# Mutating an antibody Fv against a Curtobacterium PH domain-containing protein

The target, a PH domain-containing protein from Curtobacterium (residues written without a prefix): MGDHSTPLLKKVATYLADHENSGAADIIPGYAPPTSSRPSRRIEVGGRLTLTPEVIWFHAHPLNFARSDFGIPVEEIARLDDVSSGLRKKVRITLRSGIEPTFLMWGIPRFIEAVERARSAL

The starting Fv (heavy and light chains prefixed H: and L:, each numbered sequentially): VH: QVQLVQSGAEVKKPGASVKVSCRASGYRVRYYATSWVRQAPGQGLEWMGWIHHLLGKKDYSQKLQGRVTMTTDTSTNTVYMELRTLQSDDTAVYYCARSGLLIFNLENVGSLSVWGQGTTVTVSS VL: DVVMTQSPLSLPVTLGQPASISCRSSQSLLDSNGYNALNWFQQGPGQSPRRLIYKASNRDSGVPDRFSGSGSGTDFTLKISRVEAEDVGVYYCMQDLDTRPTFGGGTKVEIK

All structures and effects on binding described here were computed, and none was measured in an experiment.

## 1. H:L54F/H:L106N

In CDR-H2, H:L54 only grazed M1, E54 and V55, while H:L106 in CDR-H3 had no consistent partner. The pair was predicted to be helpful, and this variant became the current lead. H:F54 packed against V55 and W57, whereas H:N106 still made no lasting contact. The larger ring probably reached a hydrophobic patch that leucine could not cover, although the mutations were not tested separately.

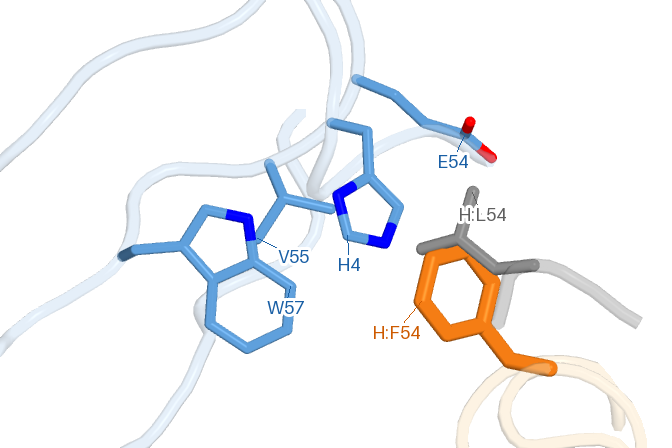
H:L54F beside E54, V55 and W57, with the old side chain in gray, the new one in orange and target residues in blue. In every panel, a dashed line is a polar contact in that particular model; the description keeps to bonds found in a majority of the models.

## 2. H:F54N

This mutation replaced the ring lying on V55 and W57 with a small polar amide. Predicted affinity decreased sharply, so phenylalanine stayed. The variant could not be placed reliably on the target, which suggested that nonpolar packing here helped anchor the complex.

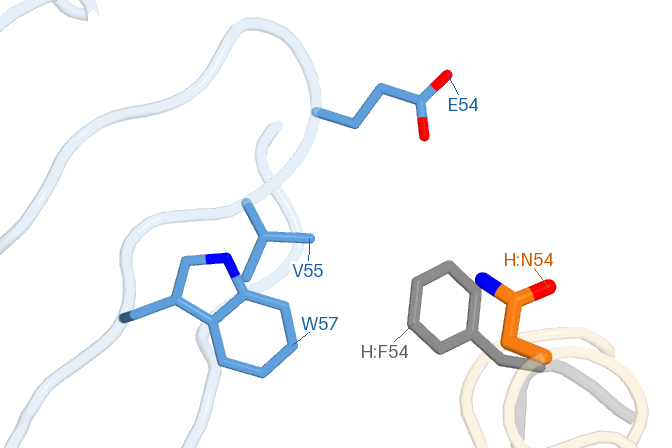
H:F54N with E54, V55 and W57.

## 3. H:R30T/L:S32D/L:Y35F

H:R30 formed a salt bridge with E54, L:Y35 rested on A32, and L:S32 had no regular contact. The combination was predicted to be harmful and was dropped. No dependable binding orientation emerged. Losing the salt bridge was a plausible cost, but the two light-chain mutations may also have contributed.

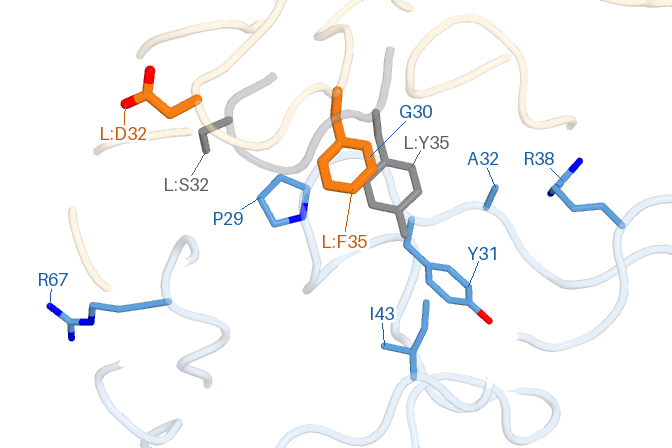
L:Y35F and L:S32D with target residues including P29, G30, Y31 and A32.

## 4. H:R28I

H:R28 in CDR-H1 lay against E75 and E76, with a salt bridge to the first and a hydrogen bond from its backbone to the second. It also sat near the positively charged R96. With isoleucine, predicted affinity increased, and the variant became the current lead.

H:I28 kept the packing and the backbone bond and also packed against R96, while H:R30 switched its salt bridge from E54 to E75. A neutral side chain likely relieved the repulsion at little cost, because a neighbor could take over the pairing with E75.

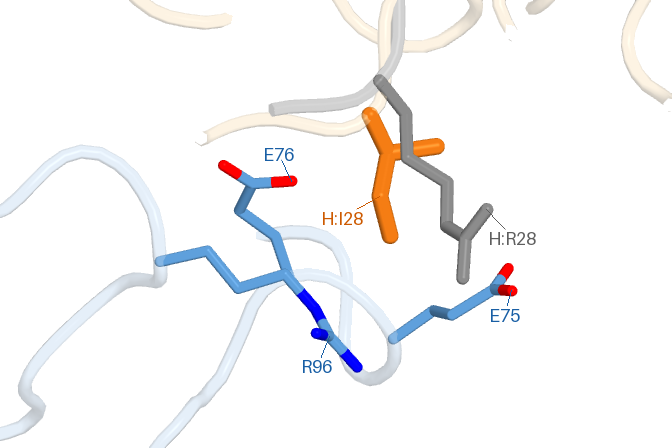
H:R28I among E75, E76 and R96.

## 5. H:I28T/H:F54K/H:S111P

In the current lead, H:I28 touched E75, E76 and R96, H:F54 touched V55, and H:S111 had no stable contact. Changing all three was predicted to be very harmful, and the variant was discarded without a credible bound structure. Putting a charge on the hydrophobic patch was a likely cause, in line with H:F54N, though threonine may have packed less well and proline may have distorted CDR-H3.

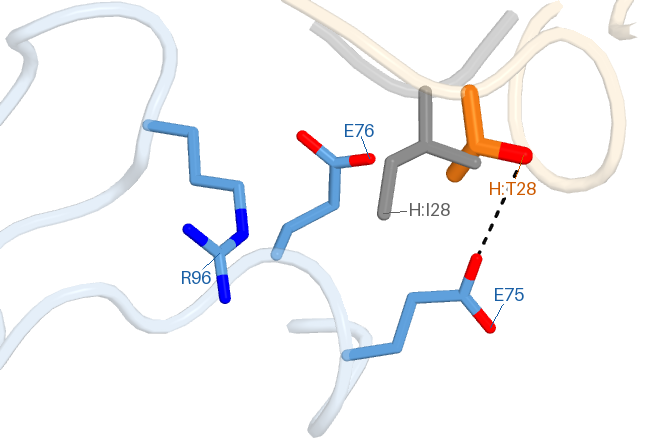
H:I28T with E75, E76 and R96.

## 6. H:Y31Q

H:Y31 in CDR-H1 packed against P73 and E75 and hydrogen-bonded to E75. This single mutation caused a large decrease in predicted affinity, and tyrosine was retained. The modeled placement of the Fv became uncertain. Glutamine can also form hydrogen bonds, so the ring's broad surface and its positioning of the hydroxyl probably mattered.

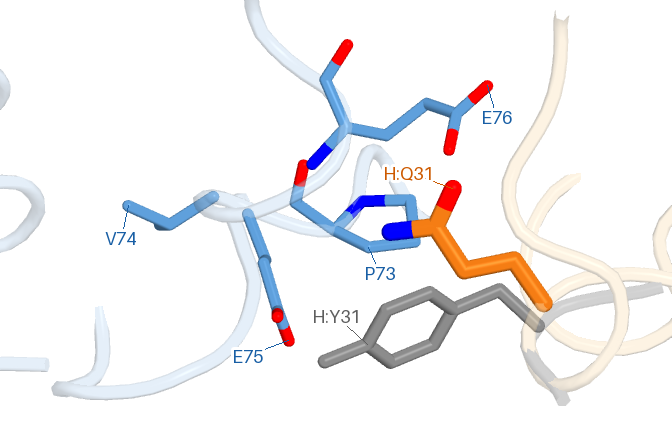
H:Y31Q near P73, E75 and E76, with the variant superimposed on the earlier design's pose.

## 7. H:L101F

H:L101 in CDR-H3 leaned on I27. Phenylalanine was predicted to be harmless but brought no clear benefit, leaving the current lead unchanged. The ring touched D26 as well as I27, and H:L102 gained a contact with L95. Either hydrophobic residue apparently served, and the added contacts did not translate into a better design.

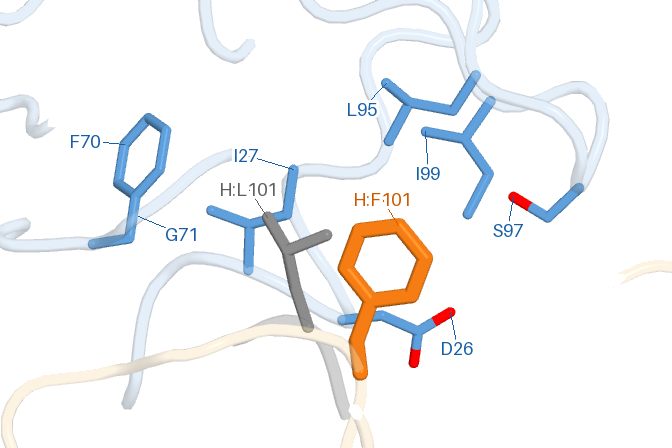
H:L101F with target residues including D26, I27 and L95.

## 8. L:K55Y

L:K55 in CDR-L2 sat against G30. Predicted affinity was essentially unchanged with tyrosine, and the mutation was not kept. L:Y55 covered both P29 and G30, but this extra surface seemed to be worth no more than what lysine had offered.

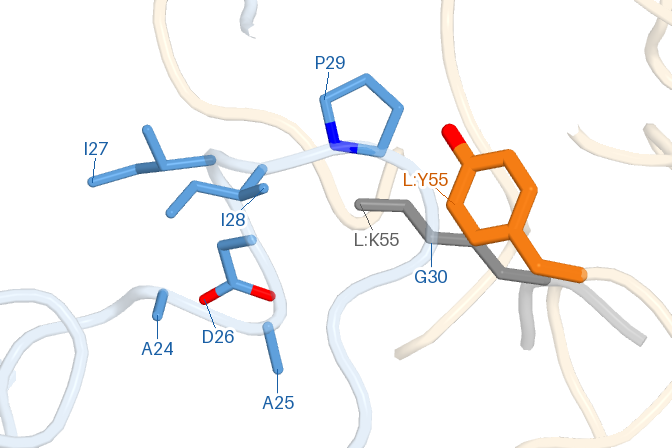
L:K55Y beside the target stretch from A24 to G30.

## 9. H:Y31R/H:F104H

These mutations altered H:Y31, the partner of P73 and E75, and H:F104, which only brushed D69 and F70. Together they were predicted to be strongly harmful and were rejected. No well-defined complex was obtained. Arginine might seem a good match for E75, but, as with glutamine, the loss of the tyrosine ring probably hurt. The histidine's share could not be separated.

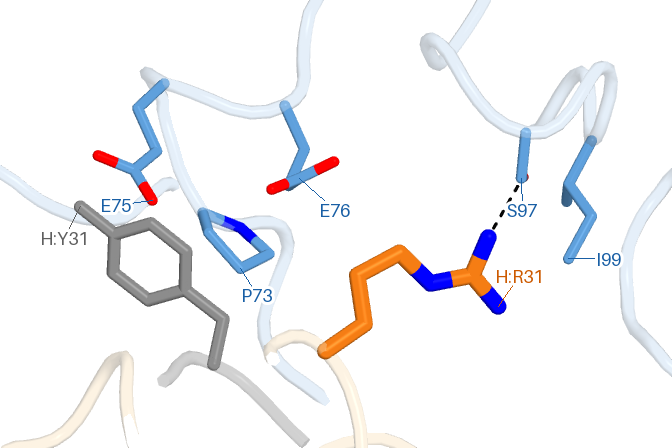
H:Y31R with target residues including P73, E75 and E76.

## 10. H:F54L/L:Y35V

H:F54, which contacted V55, reverted to leucine, while L:Y35, now resting on G30, became valine. Predicted affinity decreased greatly, and the current lead stood. L:V35 still met G30, but H:L54 hardly reached V55. This again suggested that the heavy-chain site needed aromatic bulk as well as hydrophobicity, although valine may have added to the loss.

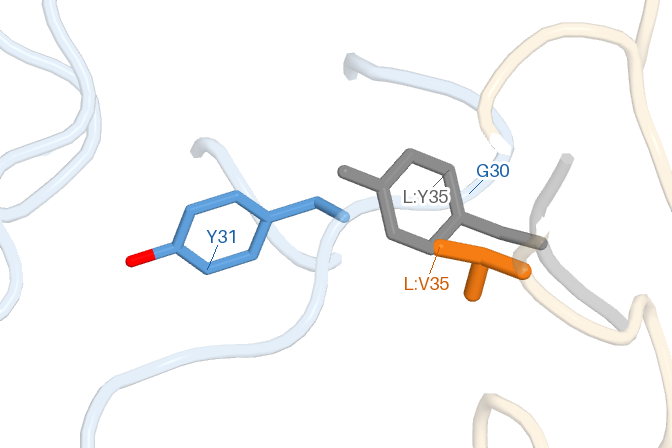
L:Y35V near G30 and Y31, with the old binder superimposed on the new pose.

## 11. H:Y31Q/H:F104V/L:K55F

Beforehand, H:Y31 engaged P73 and E75, H:F104 skimmed D69 and F70, and L:K55 touched G30. The variant was predicted to be very harmful and was set aside. Its position on the target was too uncertain to assign contacts. Since H:Y31Q alone had caused a large loss, little could be learned about the other two mutations.

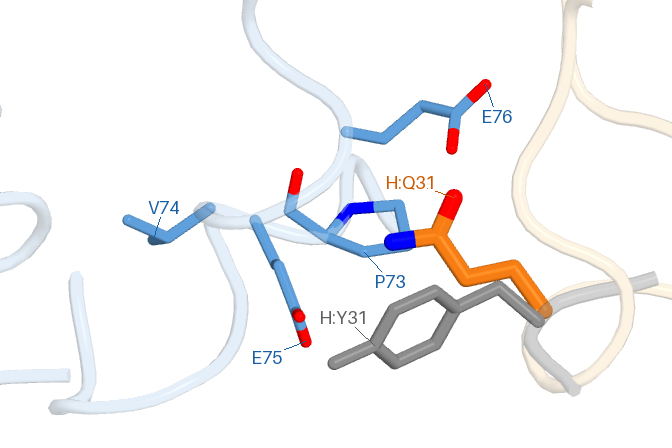
H:Y31Q overlaid on the earlier design's pose, alongside P73, V74, E75 and E76.

## 12. L:Y35N

Here only L:Y35, the CDR-L1 ring lying on G30, was changed. Asparagine was predicted to be helpful and entered the current lead. It hydrogen-bonded to the backbone of the target's Y31 and packed against A32. Elsewhere, H:L102 exchanged its contact with P73 for one with V55, and H:I103 reached P29.

A short polar side chain seemed to suit this accessible stretch of backbone. The phenylalanine and valine side chains tried earlier, both alongside other mutations, could not have made that bond.

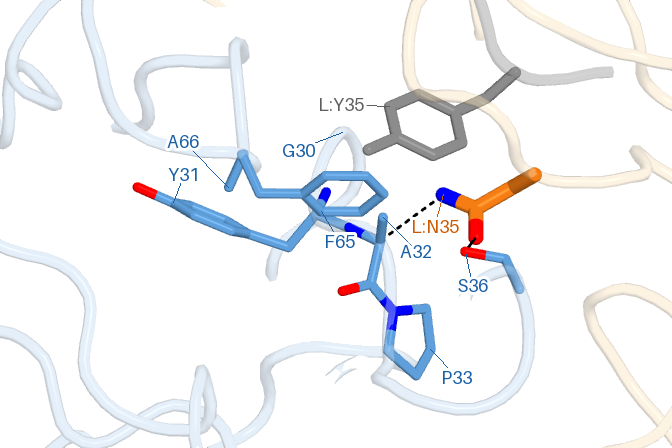
L:Y35N with target residues including G30, Y31, A32 and P33.

## 13. H:I103S/H:N105E/L:D60S

H:I103 rested on P29, H:N105 hydrogen-bonded to D69, and L:D60 lay close to the similarly charged D26. Predicted affinity increased, and all three mutations were carried forward.

H:S103 kept the P29 contact and added a hydrogen bond to the backbone of D69. L:S60 had no persistent partner, H:L102 regained P73, and H:F104 lost a contact with the target's H59. The new bond and the removal of repulsion near D26 were plausible benefits. H:E105 packed against D69 despite their like charges, so it may simply have been carried along by the other two.

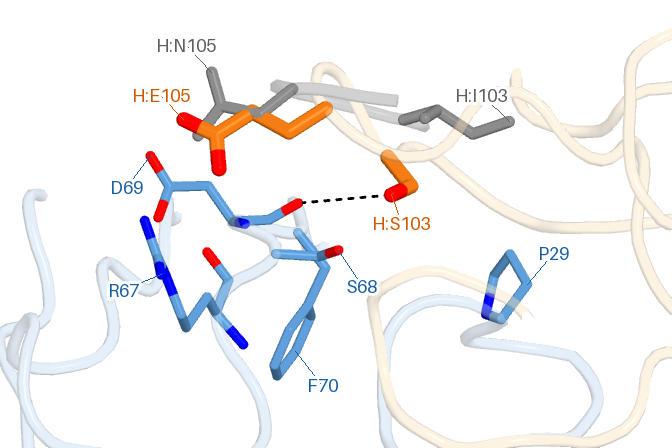
H:N105E and H:I103S with P29, R67, S68, D69 and F70.

## 14. H:G26W/H:S99F

H:G26 shared a backbone-to-backbone hydrogen bond with S97, and H:S99 lightly touched I27. Enlarging both was predicted to be severely harmful, and neither mutation was kept.

The Fv shifted on the target, leaving H:W26 in marginal contact with R96 and S97 and H:F99 without a steady partner. H:Y27 lost its packing against S97, H:Y32 its hydrogen bond to S97, and H:L101 its backbone bond with I27. Most likely, one or both rings could not fit the original arrangement.

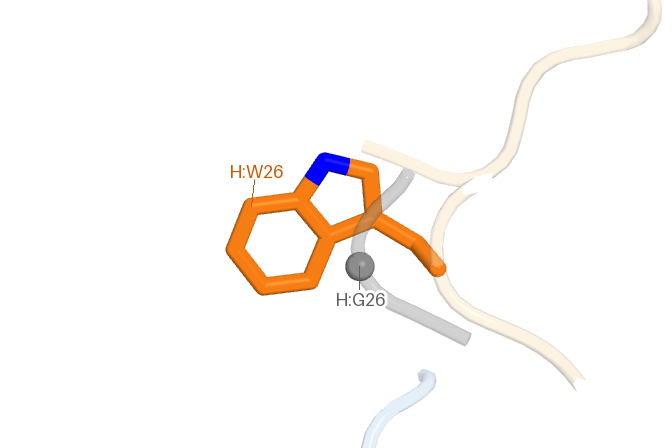
H:G26W, with no target residue near enough to be drawn.

## 15. H:G100F

H:G100 in CDR-H3 made only glancing contact with I27 and P29. Phenylalanine decreased predicted affinity, so the current lead was retained. The ring scarcely met D26. New contacts appeared elsewhere, including a salt bridge from H:E105 to R67, but L:Y54 lost D26 and L:K55 lost A25. These mixed changes did not clearly explain the result; the loop may have needed glycine's small size or flexibility.

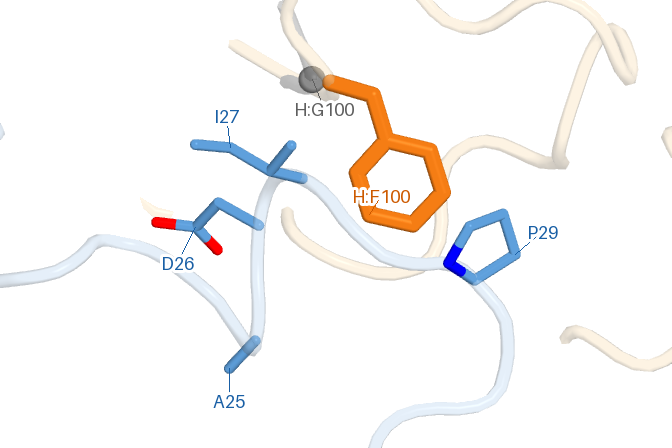
H:G100F with A25, D26, I27 and P29.

## The final design and what the predictions favored

The best design overall was variant 13: VH: QVQLVQSGAEVKKPGASVKVSCRASGYIVRYYATSWVRQAPGQGLEWMGWIHHFLGKKDYSQKLQGRVTMTTDTSTNTVYMELRTLQSDDTAVYYCARSGLLSFENENVGSLSVWGQGTTVTVSS VL: DVVMTQSPLSLPVTLGQPASISCRSSQSLLDSNGNNALNWFQQGPGQSPRRLIYKASNRSSGVPDRFSGSGSGTDFTLKISRVEAEDVGVYYCMQDLDTRPTFGGGTKVEIK

It carried H:R28I/H:L54F/H:I103S/H:N105E/H:L106N and L:Y35N/L:D60S. Its predicted affinity was far above that of the starting Fv, and its interface was modeled with confidence.

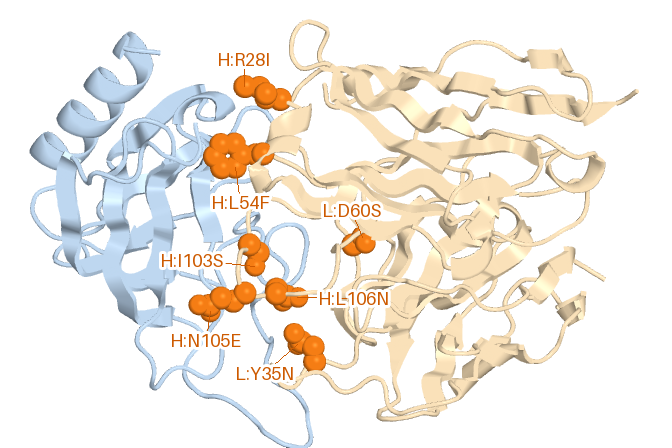
The whole final complex, with the target in pale blue, the binder in pale orange and side chains that differ from the start as orange spheres.

The predictions most clearly favored two aromatic anchors, H:Y31 against P73 and E75 and H:F54 against V55. Around the first, they preferred a neutral, hydrophobic H:I28 beside R96, with H:R30 supplying the positive charge for E54 and E75. Near the second, H:L102 and H:F104 covered W57.

Hydrogen bonds to the target's backbone also supported the modeled interface. H:G26, H:L101 and H:L102 made them through their own backbones, while L:N35 and H:S103 used short polar side chains, although only the asparagine was tested alone.

The changes to avoid, by these predictions, were polar or charged replacements for either anchor and bulky rings at H:G100 or at H:G26 and H:S99 together. Like charges near R96 and D26 also appeared unfavorable, whereas aromatic residues at H:L101 or L:K55 were tolerated without clear gain.